The target is galectin-1-like isoform X1 from Notamacropus eugenii: MGDPVGLVLGADSGDSRAEIHLKGLSLQSGAHIKIKGFIRADAKMFKVNLGKDEFNIGMQFSPHFNYFNAQNTVVYNSKIEGLLSKEEKETNFPFEDLHTIEVDFGFEEKQFTVRMQNSYEFMFPNRLELQKIDFMSVYGDFYVRRVDFM

The starting binder is a nanobody, numbered sequentially along its chain: QVQLQESGGGLVQAGGSLRLSCAASGQISSTKAYGWFRQAPGKEREFVALIIVALGATYYADSVQGRFTISRDNAETTVYLQMNSLKPEDTAVYYCAAATPKVSVFEEDYDYWGQGTQVTVSS

Co-folded model of the target and the binder:
Amino acid sequence: MGDPVGLVLGADSGDSRAEIHLKGLSLQSGAHIKIKGFIRADAKMFKVNLGKDEFNIGMQFSPHFNYFNAQNTVVYNSKIEGLLSKEEKETNFPFEDLHTIEVDFGFEEKQFTVRMQNSYEFMFPNRLELQKIDFMSVYGDFYVRRVDFM
Amino acid sequence: QVQLQESGGGLVQAGGSLRLSCAASGQISSTKAYGWFRQAPGKEREFVALIIVALGATYYADSVQGRFTISRDNAETTVYLQMNSLKPEDTAVYYCAAATPKVSVFEEDYDYWGQGTQVTVSS
Repeated sequence: MGDPVGLVLGADSGDSRAEIHLKGLSLQSGAHIKIKGFIRADAKMFKVNLGKDEFNIGMQFSPHFNYFNAQNTVVYNSKIEGLLSKEEKETNFPFEDLHTIEVDFGFEEKQFTVRMQNSYEFMFPNRLELQKIDFMSVYGDFYVRRVDFM
Repeated sequence: QVQLQESGGGLVQAGGSLRLSCAASGQISSTKAYGWFRQAPGKEREFVALIIVALGATYYADSVQGRFTISRDNAETTVYLQMNSLKPEDTAVYYCAAATPKVSVFEEDYDYWGQGTQVTVSS
């Protein structure tokens, strides 16, 4: 097991950047990405994308607090050549505004795993059959403090 | 100890391009990230871009995203900042920096600094 590589983007008591785009990650099967961040007051949604590039997303993870007609629902999807695919929804919603959270994203050959603070784990298929993750983005009502790569 | 030497600064018209270089020498094996920072007259020094040594992954400040590219050469002894579509607000002294304790956007986490190179973008 190699040492984790962490990127510090914000102080625990301060705001972080509004959007994050990381490129050139080259994360192989078995890698984990842990994101620590703060959910803004009156949050509507935030989104984490993992994939090859901005047009080819293996997993889009999006908690919807109050966004369109979805309330307290986590929406998962993929994007293939710029086009969103079939949504999968999860009503287990362990997120509240004004809280710092950590989410652990696992990348495996056949699937992504999402492990939340309440020990809940969701599995989402690797529809694009990605062999590595090169790209991550985070945006919405979520201030990222730190990203760890393991 | 890590030594950093910037070069490539100069005067360029708006819309133009410059490539900054940063030669790294010394005990560079413990370096976790290289970054570029800049300081305009009368302003605090601000983060521009970083490259994570272990991953090769890059991260950019919002103000330069899509216009600037940080990279390293094959020998991994030179760090570059390719600056395209330059604007007058990019005028600053640009600093190369190396971090050994952790990868961060905050200047206080960078242990070693170059002398800086002036970039001036005329309107």

All structures here are computed, and every binding outcome is a prediction drawn from their interfaces, not a measurement.

## Tyr59Val

The model estimates that Tyr59Val leaves binding about unchanged. In the binder's CDR2, Tyr59 lies against the target's Leu9, Arg17, Ile20 and Leu22 and hydrogen-bonds to Arg17. Valine gives these up and meets the target's Leu7, which binder Leu50 no longer touches, while binder Asp62 comes near the like charge of target Glu19. So much change at so little cost suggests that the ring is dispensable. The starting sequence remains the working design.

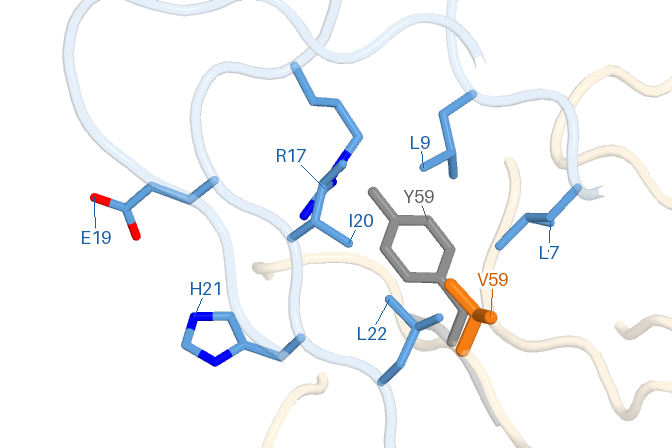
Tyr59Val near target Leu7, Leu9, Arg17, Ile20 and Leu22, with the old side chain gray, the new one orange and the target's residues blue. Dashes in these pictures mark polar contacts in a single prediction; the text goes by what most predictions agree on, which may be fewer bonds.

## Val103Pro

The Val103Pro mutant's predicted engagement with the target intensifies. In CDR3, Val103 rests on the target's Leu7 and forms a backbone hydrogen bond with its Val8. Proline keeps both interactions and adds contact with Gly6, and binder Ile52 now reaches Leu7 as well. Because proline restricts backbone rotation, it may hold the loop in a shape suited to this strand. The mutant becomes the working design.

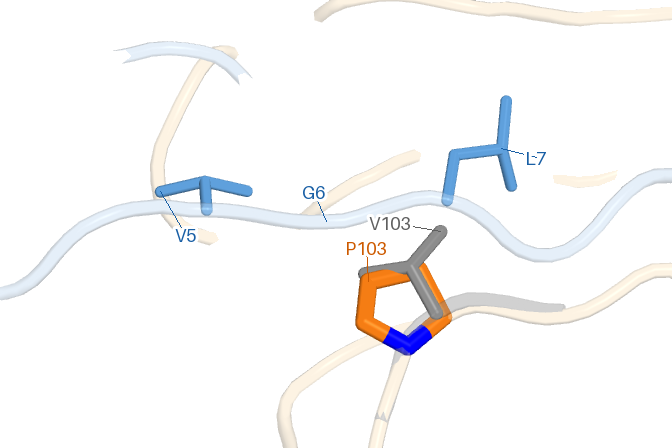
Val103Pro beside target Val5, Gly6 and Leu7.

## Pro103Lys

The Pro103Lys form is expected to grip the target far less tightly. Proline fits against the target's Gly6 and Leu7, whereas lysine yields no reliable model of the complex. A long, flexible, charged side chain is plausibly a poor match for a nonpolar site that accepts valine and proline. Pro103 stays.

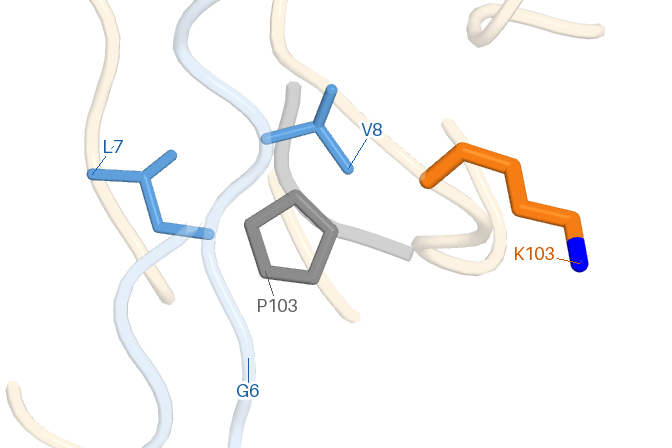
Pro103Lys laid onto the working design's pose, with target Gly6, Leu7 and Val8.

## Tyr59Leu

Per the model, Tyr59Leu probably does little to affinity. In the working design, Tyr59 touches the target's Leu9, Ile20 and Leu22, and leucine retains only Leu22. As with valine, a smaller hydrocarbon serves about as well as the ring, so the extent of nonpolar contact seems to matter little here. The replacement is not kept.

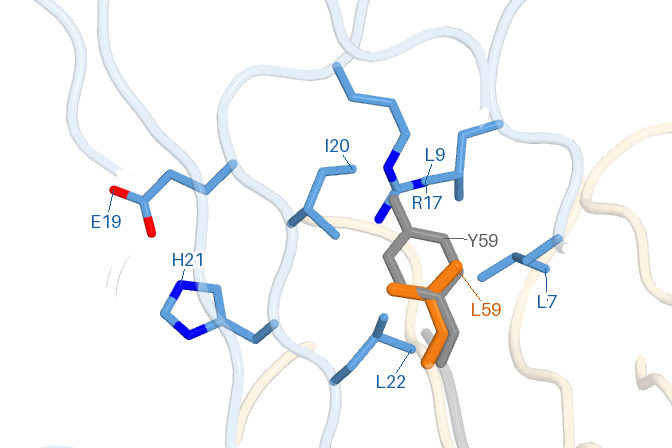
Tyr59Leu among target Leu9, Ile20, Leu22 and their neighbors.

## Ser104Ile

Following Ser104Ile, the binder is predicted to bind much more weakly. CDR3's Ser104 only grazes the target's Leu7 and Val8, and with isoleucine the complex cannot be modelled convincingly. The serine sits between binder residues that hydrogen-bond to the backbone of Val8, so a bulky, branched side chain may disturb that pairing. Serine is retained.

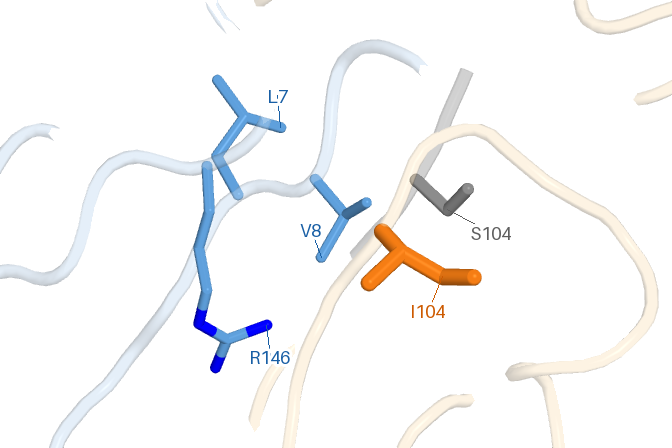
Ser104Ile with target Leu7, Val8 and Arg146.

## Ile52Ser

The model estimates that Ile52Ser greatly diminishes binding. Ile52 of CDR2 joins binder Pro103 in covering the target's Leu7, and the serine mutant has no trustworthy bound arrangement. A small polar group probably leaves this hydrophobic cluster incomplete, though the isoleucine could also support the binder's own loops. Ile52 remains.

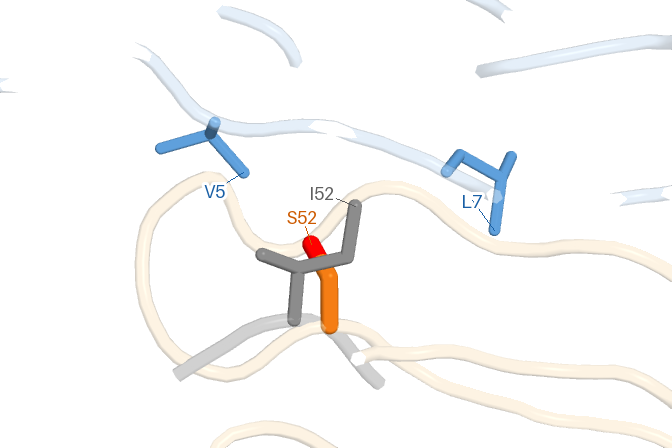
Ile52Ser near target Val5 and Leu7.

## Val105Ile

The Val105Ile mutant's computed engagement remains about steady. Val105 in CDR3 pairs its backbone with the target's Val8 and sets its side chain against Leu9, and isoleucine does the same. Both are branched at the beta carbon and favor an extended backbone, which may be why they are interchangeable. The working design keeps valine.

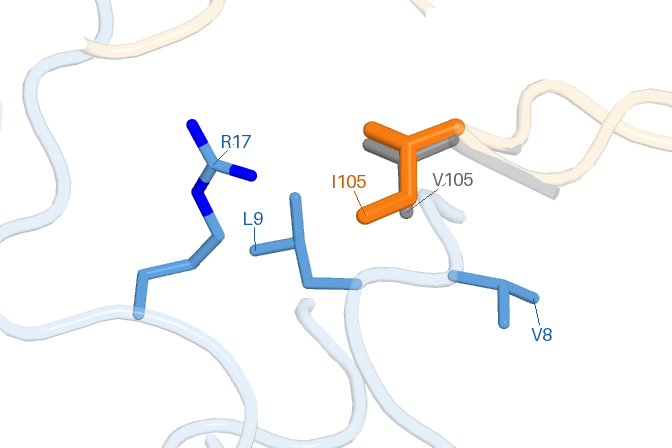
Val105Ile with target Val8, Leu9 and Arg17.

## Leu55Ile

The Leu55Ile form is modelled to grip the target about as tightly as the working design. Leu55 in CDR2 touches the target's Met1, Val5 and Phe149, and isoleucine loses Val5 but keeps the others. An aliphatic side chain of this size appears sufficient, whichever way it branches. Leucine stays.

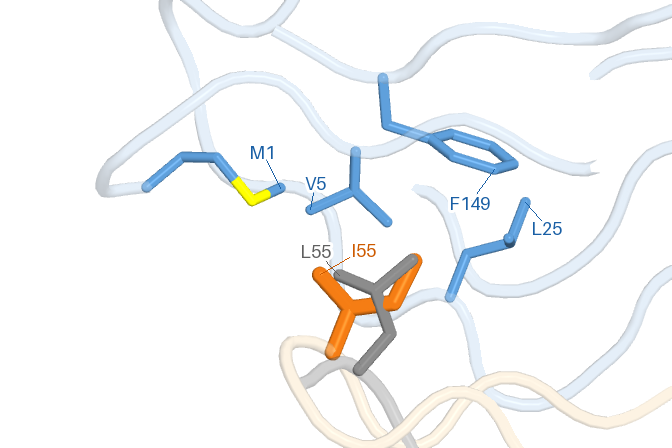
Leu55Ile among target Met1, Val5, Leu25 and Phe149.

## Ser104Ala

Per the model, Ser104Ala probably lowers affinity. Alanine brushes the target's Leu7 and Val8 as lightly as serine does, so the contacts do not explain the loss. Bulk cannot be the cause, since alanine is smaller. The serine hydroxyl may instead help to stabilize the binder's loop, and it is retained.

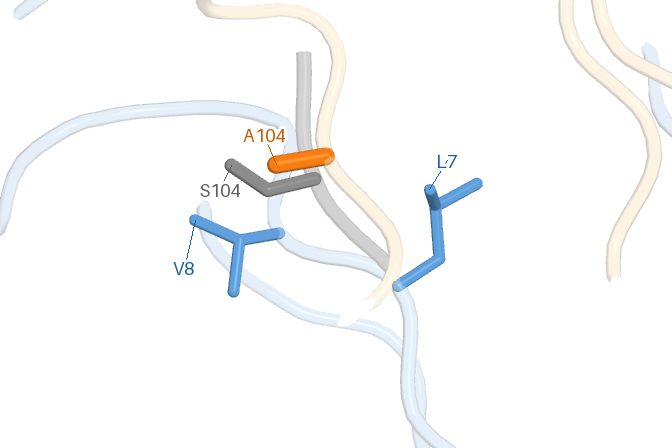
Ser104Ala beside target Leu7 and Val8.

## Val105Phe

Following Val105Phe, much weaker binding is expected. Valine's backbone bond to the target's Val8 and its contact with Leu9 give way to a complex that cannot be placed with confidence. Since isoleucine is tolerated, the likely difficulty is the size and shape of the ring next to the paired backbones. The replacement is dropped.

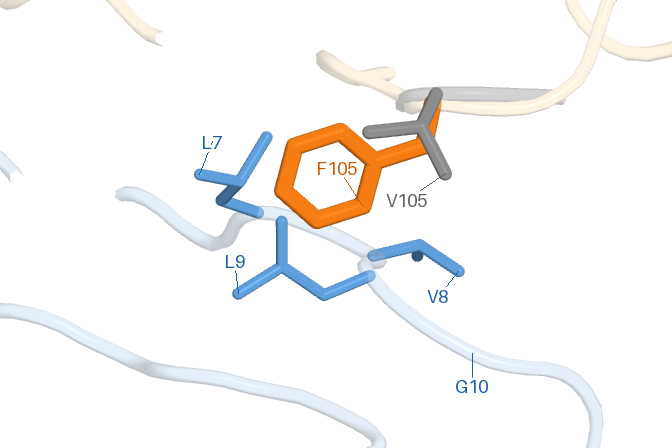
Val105Phe laid onto the working design's pose, with target Leu7, Val8, Leu9 and Gly10.

## Ala54Tyr

The model estimates that Ala54Tyr diminishes binding. Ala54 in CDR2 touches the target's Val5, and tyrosine reaches no additional partner, while the neighboring binder Leu55 loses Met1 and Val5. The ring may unsettle the fit of the loop, although the lost Val5 contact alone is an unlikely cause, as Leu55Ile sheds it without penalty. Alanine stays.

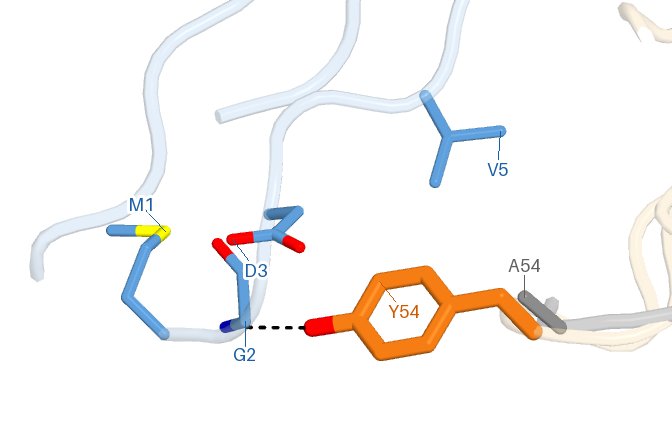
Ala54Tyr near target Met1, Gly2, Asp3 and Val5.

## Ser104Val

The Ser104Val mutant's predicted engagement fades sharply. Serine's light touch on the target's Leu7 and Val8 is replaced by no dependable binding geometry. Alanine, valine and isoleucine all lack the hydroxyl, and the branched ones fare worst, which suggests that this position needs both polarity and small size. Ser104 is kept.

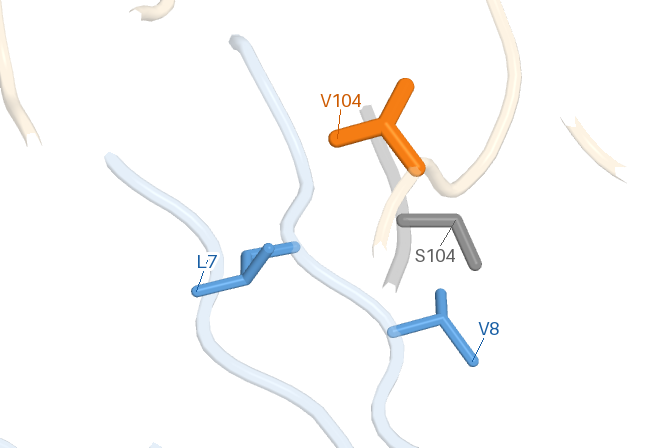
Ser104Val beside target Leu7 and Val8.

## Leu55Tyr

The Leu55Tyr form is predicted to grip the target far less tightly. Tyrosine keeps leucine's contacts with the target's Val5 and Phe149, trades Met1 for Leu27 and hydrogen-bonds to the backbone of Phe149. Binder Pro103 also gains contact with Val5. These apparent gains do not account for the result; perhaps the ring fits only with strain where leucine and isoleucine sit easily. Leu55 remains.

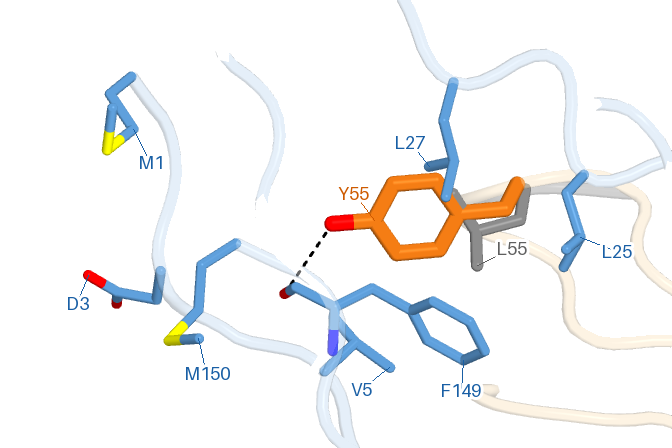
Leu55Tyr among target Met1, Val5, Leu27 and Phe149.

## Tyr59Thr

Per the model, Tyr59Thr probably boosts affinity. Threonine gives up tyrosine's contacts with the target's Leu9 and Ile20, keeps Leu22 and forms a hydrogen bond to the backbone of His21. Valine has nearly the same shape and brings no gain, nor does leucine, so the likely advantage is a hydroxyl held close to the target's strand. The mutant becomes the working design.

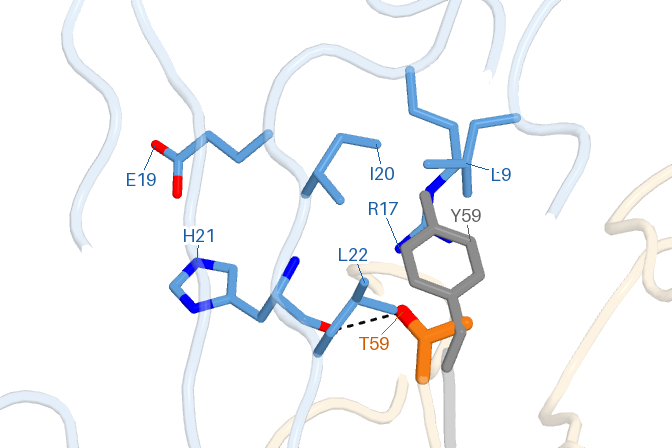
Tyr59Thr with target Leu9, Ile20, His21 and Leu22.

## Lys102Gln

Following Lys102Gln, the binder is expected to bind more tightly. Lys102 in CDR3 leans on the target's Val8, and glutamine preserves that contact while adding a hydrogen bond to the target's Arg146. Lysine shares arginine's positive charge, whereas a neutral amide can accept a hydrogen bond from it. The new bond and the removal of like charge may both contribute. Gln102 is carried forward.

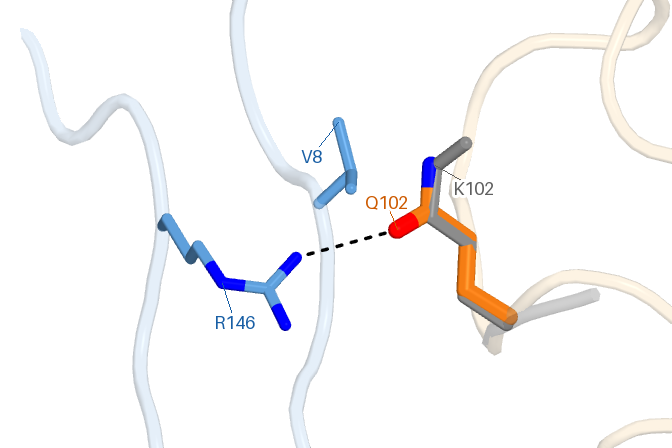
Lys102Gln beside target Val8 and Arg146.

## Phe106Tyr

The model estimates that Phe106Tyr weakens binding. Phe106 in CDR3 lies along the target's Val8, Leu9, Gly10 and Ala11. Tyrosine gains a hydrogen bond to the backbone of Ala11 but loses Leu9. The bond may not repay the cost of shifting the ring and stripping water from its hydroxyl. Phenylalanine stays.

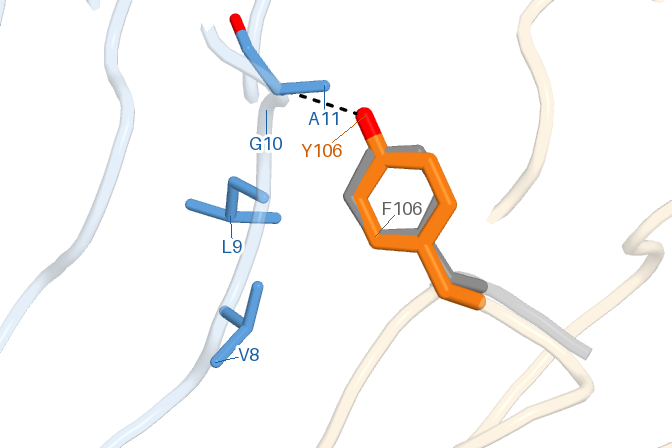
Phe106Tyr along target Val8, Leu9, Gly10 and Ala11.

## Val105Tyr

The Val105Tyr mutant's computed engagement falls steeply. Tyrosine keeps valine's backbone bond to the target's Val8 and its contact with Leu9, and also reaches Leu7, so the contacts alone do not explain the decline. Together with the phenylalanine result, it suggests that an aromatic ring suits this site poorly. Val105 is retained.

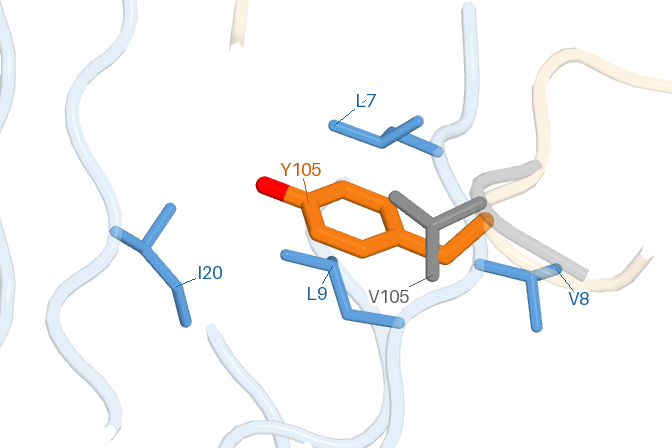
Val105Tyr among target Leu7, Val8, Leu9 and Ile20.

## What the target asks of a binder

The best design overall is Tyr59Thr/Lys102Gln/Val103Pro, with a confidently modelled interface and far stronger predicted binding than the starting nanobody: QVQLQESGGGLVQAGGSLRLSCAASGQISSTKAYGWFRQAPGKEREFVALIIVALGATTYADSVQGRFTISRDNAETTVYLQMNSLKPEDTAVYYCAAATPQPSVFEEDYDYWGQGTQVTVSS

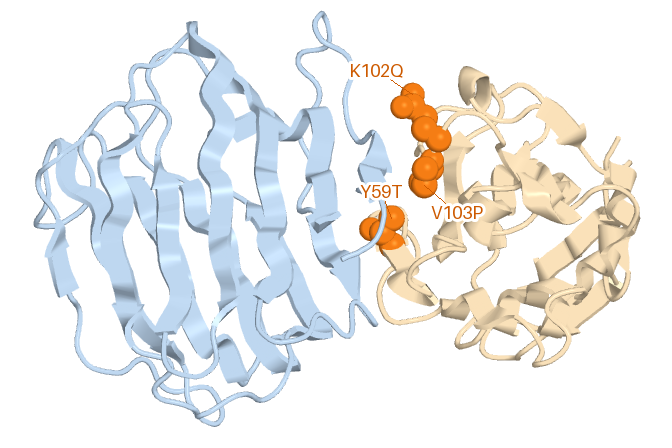
The final complex, with the target pale blue, the binder pale orange and the side chains that differ from the start as orange spheres.

The predictions favor a binder that pairs with the target's backbone and covers the adjacent nonpolar side chains. Binder Pro103 and Val105 hydrogen-bond to the backbone of target Val8, and Thr58 to that of Lys23. Binder Leu50, Ile52 and Pro103 gather around target Leu7, while Ala54 and Leu55 cover Val5, Leu55 meets Phe149 and Ala57 meets Leu25.

In CDR3, the favored residues are glutamine at 102 facing target Arg146, proline at 103, serine at 104, valine or isoleucine at 105 and phenylalanine at 106. In CDR2, they are the hydrophobic isoleucine at 52, the small alanine at 54, leucine or isoleucine at 55, and threonine at 59 within reach of the target's His21 backbone.

The predictions argue against lysine at 103, serine at 52, nonpolar replacements at 104, aromatic rings at 105, and tyrosine at 54, 55 or 106. An added hydrogen bond is not enough in itself: it accompanies better predicted binding with threonine at 59 and glutamine at 102, but worse when it comes with tyrosine at 55 or 106.